Swapping side chains on a minibinder for a bacterial hydrolase

The target is an AB hydrolase-1 domain-containing protein from Gammaproteobacteria, possibly a single domain of it: MTQSTSLVWLPGLLCDGTLFEDINQMMPSWVEPQCPTLASMPSMEQLAQKVLQDAPQEFVLGGLSMGGILAFEVYRQAPDRVKGLVLMDTNAADEKPEVTQKRDALVSRALSGEFESITPDTLMPVLIHPSRLQDKALTERIEGMAINVGLEAFEAHAKALATRPDARPLLADIQVPTLVITGKQDLLCPIDNHLEMARHINDVALHVIPDCGHLSSMEAPEKVGQIISNWLELNRAKF

The starting design is a 67-residue minibinder: MIYPRFDFEGAEIYFYKRSVGGRYFEELYIRDPDTGRRLLLSSEITKEEYKNLTEEDFWELYRRLRR

All structures and binding outcomes here come from computation rather than measurement.

The site centres on a target strand, D203 to V208, and a neighbouring helix carrying D192, L195, A198 and R199. The binder's fourth strand pairs with that strand through backbone hydrogen bonds from R38, L40 and S42, while its second helix brings R64 and L65 to the target helix. Each step makes one or more swaps in the binder and is judged against the incumbent, the best design so far.

Q: What do R23K in the third strand and S43V in the fourth do together?

A: The design ranks about the same, so the starting design stays. Lysine keeps the positive charge but loses most of arginine's contact with target K223. Valine rests against target V208, which serine only grazes, so a loss and a gain may cancel.

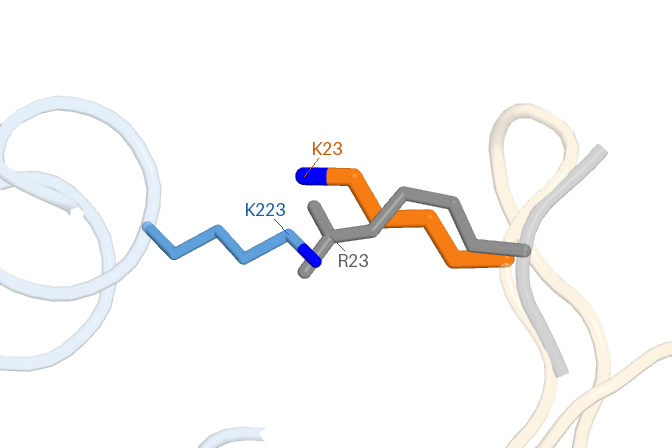
R23K beside target K223, with the old side chain gray, the new one orange and the target blue. The close-ups each come from a single predicted structure, whose polar contacts are dashed; the text goes by what most predictions agree on, which may be fewer bonds.

Q: How does D7E, in the first strand, fare?

A: Predicted binding is essentially unchanged, and the swap is dropped. Glutamate carries the same charge on a longer arm, and neither residue keeps up any contact with the target.

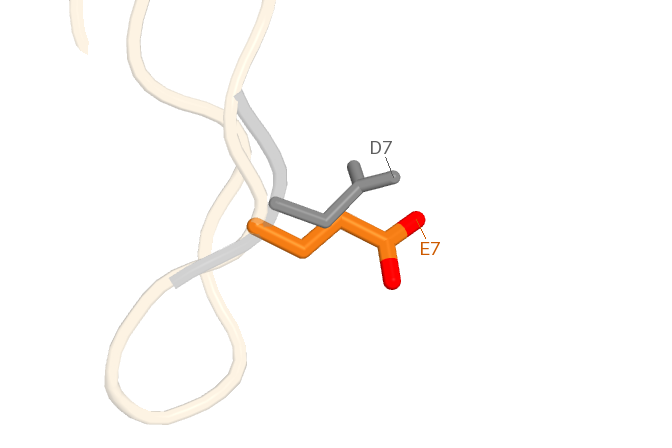
D7E, with no target residue near enough to draw.

Q: What about Y62F in the second helix?

A: It ranks level with the incumbent, which stays. The swap removes a hydroxyl from a ring that has no lasting contact with the target in either form.

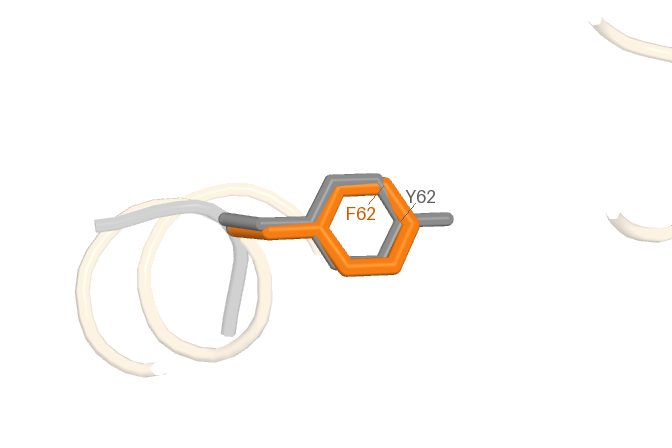
Y62F, with no target residue in range.

Q: What happens with R23K alone?

A: It is predicted to bind far more weakly. Again, lysine only brushes target K223, where arginine's longer, flat-tipped side chain lies against it. Comparison with the first step suggests that S43V offsets a real loss there, although S43V is never tried alone.

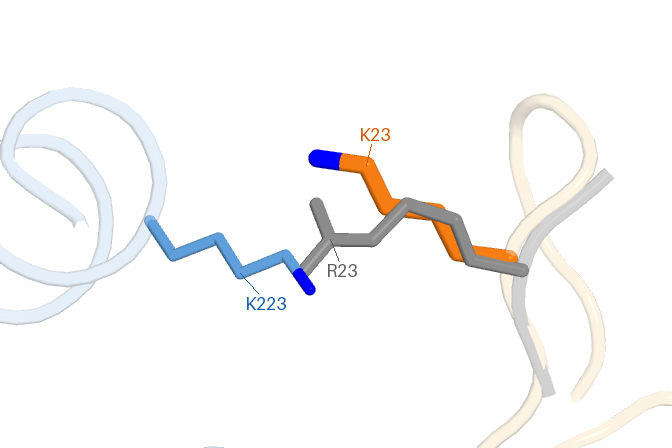
R23K next to target K223.

Q: What comes of L65G in the second helix with R67E at the binder's tip?

A: The pair is predicted to impair binding severely. In the incumbent, the L65 backbone hydrogen-bonds to target R199, which binder R67 just grazes. The variant cannot be placed reliably, so its contacts are unknown. Flexible glycine may loosen the helix, but the charge reversal could also contribute.

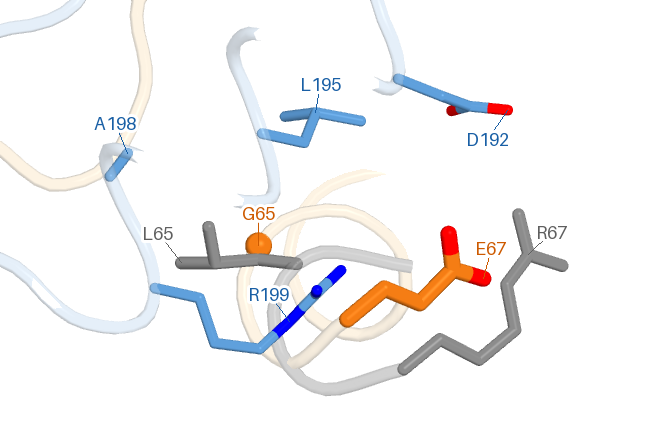
L65G and R67E laid onto the incumbent's pose, near target D192, L195, A198 and R199.

Q: And the neighbouring helix swaps R64K and L65F?

A: This step ranks far worse, with no dependable binding position. Binder R64 had formed a salt bridge with target D192, leaned on L195 and made a backbone hydrogen bond to R199. Lysine may not reproduce that fit, or phenylalanine may be too bulky next door; the pair cannot tell us which.

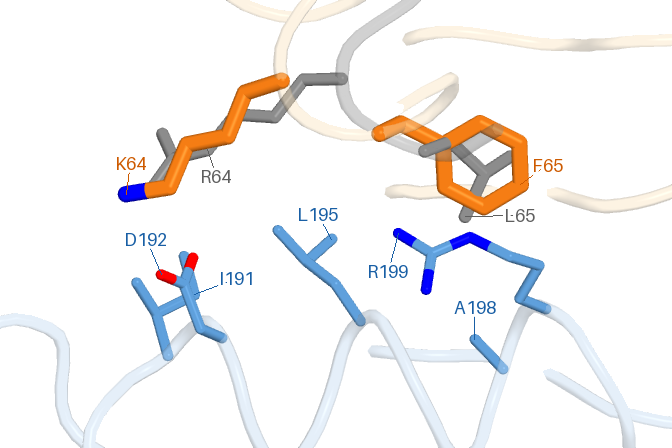
R64K and L65F with target I191, D192, L195, A198 and R199.

Q: How do L39Y and L41A in the fourth strand turn out?

A: They are predicted to diminish binding greatly. In the incumbent, L39 sits against target A198 and V204, and binder L41 against target L195 and L206. The variant's placement is uncertain. Leucine suits this greasy patch, where tyrosine plausibly crowds its neighbours and alanine leaves a gap.

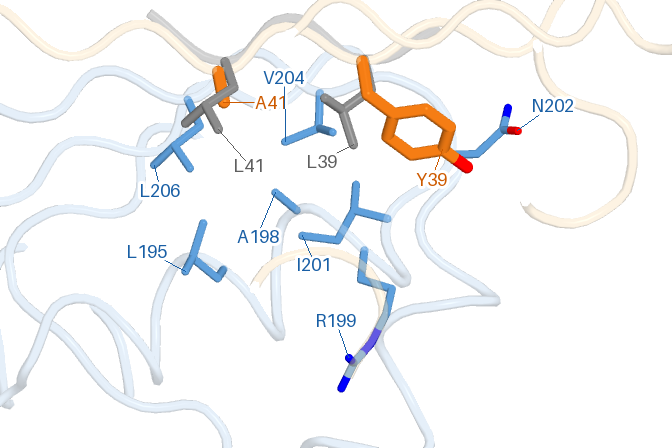
L39Y and L41A facing target residues including L195, A198, V204 and L206.

Q: What does R66M do at the end of the second helix?

A: It is predicted to bind more tightly and becomes the incumbent. Both side chains only skim target R199, but binder L65 now rests on target L195. Removing a positive charge near the target's arginine may let the helix end settle more snugly.

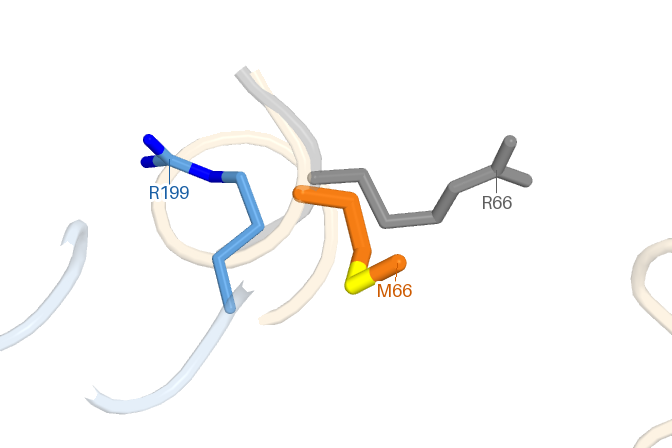
R66M near target R199.

Q: With M66 in place, what do R37Y and L40F bring to the fourth strand?

A: The ranking hardly moves, and neither is kept. Tyrosine retains the hydrogen bond to the target's A198 backbone and the contact with N202, but trades the bond to R199 for packing against R199 and I201. Phenylalanine preserves the strand pairing and reaches target H207, which binder S42 stops touching. Target R199 also gains packing from binder L65 and M66 while losing its bond to binder R64. The exchanges seem to balance.

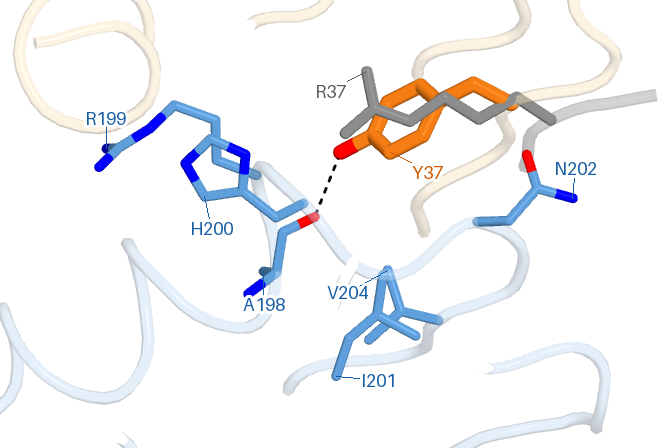
R37Y among target residues including A198, R199, I201 and N202.

Q: What is the effect of I13V in the second strand?

A: Predicted binding holds steady, and the incumbent stays. Valine is one carbon smaller, and neither residue consistently meets the target.

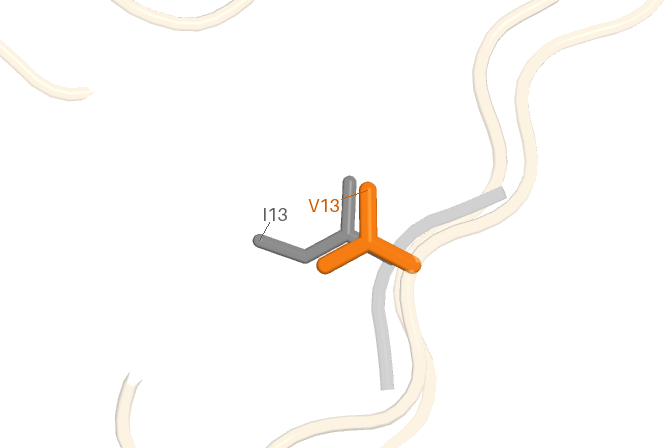
I13V, with no target residue close enough to show.

Q: How about L39M and E44Y, both in the fourth strand?

A: Binding is predicted to be much weaker, and no trustworthy arrangement emerges. The incumbent's E44 makes a salt bridge with target K223, touches P210 and shares a backbone hydrogen bond with V208. Tyrosine cannot supply that charge, while methionine may fit target A198 and V204 less well than leucine. Either swap could be responsible.

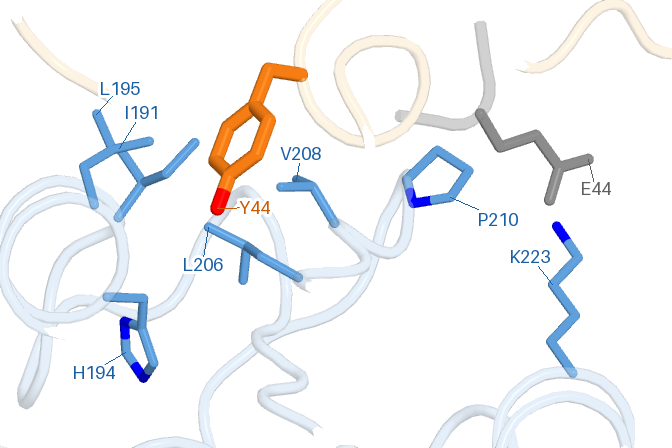
E44Y laid onto the incumbent's pose, with target residues including V208, P210 and K223.

Q: What does the helix swap L65Y do?

A: It ranks far worse. Leucine had rested on target L195 with its backbone bonded to R199, whereas the tyrosine variant has no reliable placement. This single swap shows that the position is sensitive, perhaps because a large, polar-tipped ring fits poorly where leucine sits.

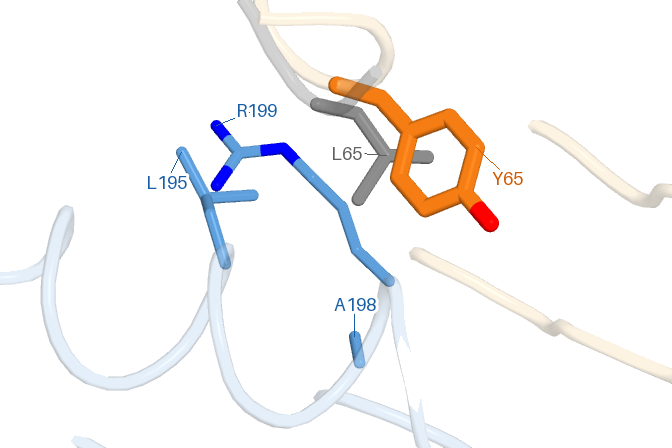
L65Y beside target L195, A198 and R199.

Q: And M66S, one position along?

A: It is predicted to impair binding sharply, leaving the complex uncertain. Methionine only skims target R199, so direct contacts do not explain this. Serine is also uncharged, so losing arginine's charge cannot be the whole story of R66M. Methionine's greater liking for helices may matter.

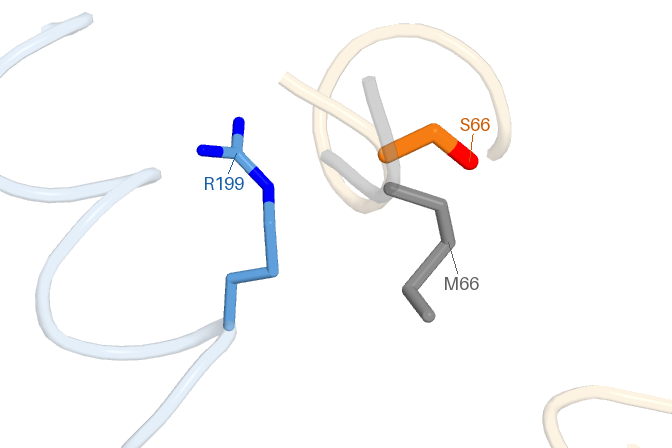
M66S laid onto the incumbent's pose, near target R199.

Q: What if both positions change, as L65Q and M66W?

A: The design ranks much worse and cannot be positioned with confidence. Polar glutamine replaces the leucine that meets target L195, and bulky tryptophan replaces the methionine near target R199. Both positions have proved sensitive alone, so neither takes sole blame.

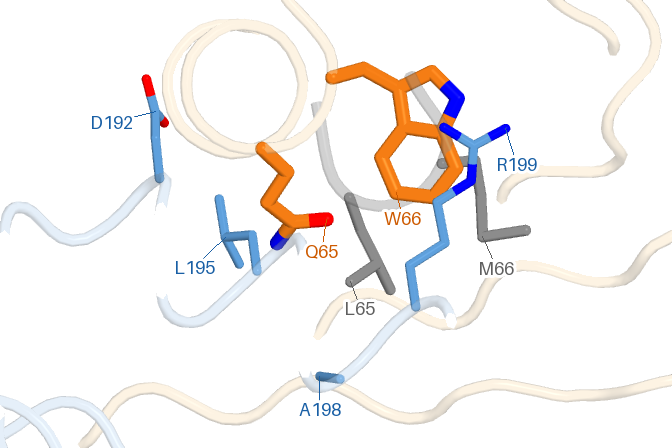
L65Q and M66W with target D192, L195, A198 and R199.

Q: What follows from E9K in a loop and S19A in the second strand?

A: The pair is predicted to boost binding and joins the incumbent. Neither position holds a contact with the target before or after, so contacts offer no explanation. A change in overall charge or in the binder's own fold is possible, and the credit cannot be divided.

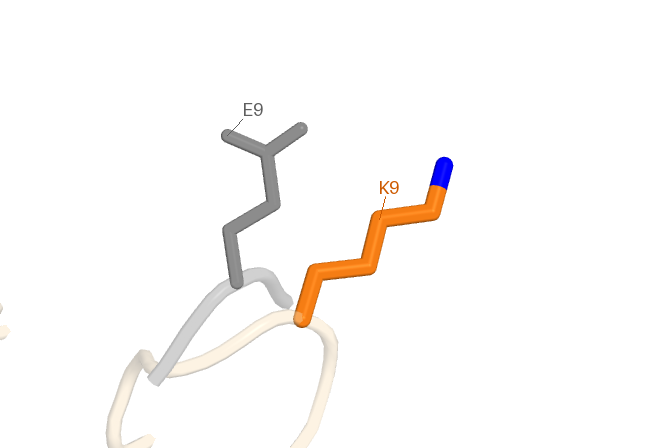
E9K, with no target residue near enough to appear.

Q: How do L41A in the fourth strand and L65R in the second helix fare?

A: They are predicted to diminish binding heavily, and the variant's contacts cannot be read reliably. In this incumbent, L41 meets target L206 and binder L65 meets target L195. Shrinking one leucine and replacing the other with a charged residue probably undermines that hydrophobic packing.

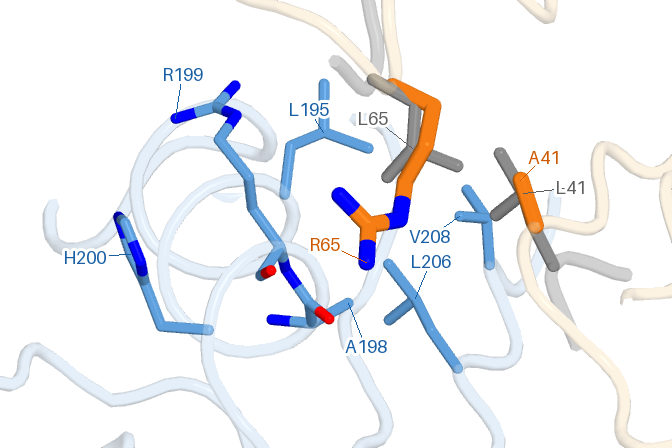
L41A and L65R laid onto the incumbent's pose, with target residues including L195, R199 and L206.

The best design carries E9K, S19A and R66M. It ranks far better than the start and has a confidently predicted interface: MIYPRFDFKGAEIYFYKRAVGGRYFEELYIRDPDTGRRLLLSSEITKEEYKNLTEEDFWELYRRLMR

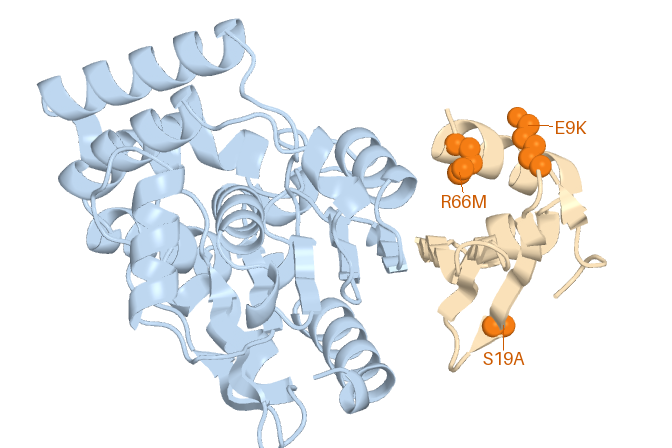
The final complex, with the target pale blue, the binder pale orange and side chains that differ from the start as orange spheres.

For this target, the predictions favor a binder strand that pairs with the target's through the backbones of positions 38, 40 and 42, with leucines at 39 and 41 covering target A198, V204 and L206. Around them, binder R38, E44 and R64 form salt bridges with target D203, K223 and D192, respectively. Binder position 23 prefers arginine to lysine unless S43V comes along, while 37 and 40 tolerate aromatic rings together.

At the end of the binder's helix, the predictions favor leucine at 65 against target L195, and methionine at 66 over arginine or serine. They also favor binder K9 and A19 as a pair, away from the interface. They argue against replacing binder L65 and, on the evidence of paired swaps only, against disturbing L39, L41, E44 or R64.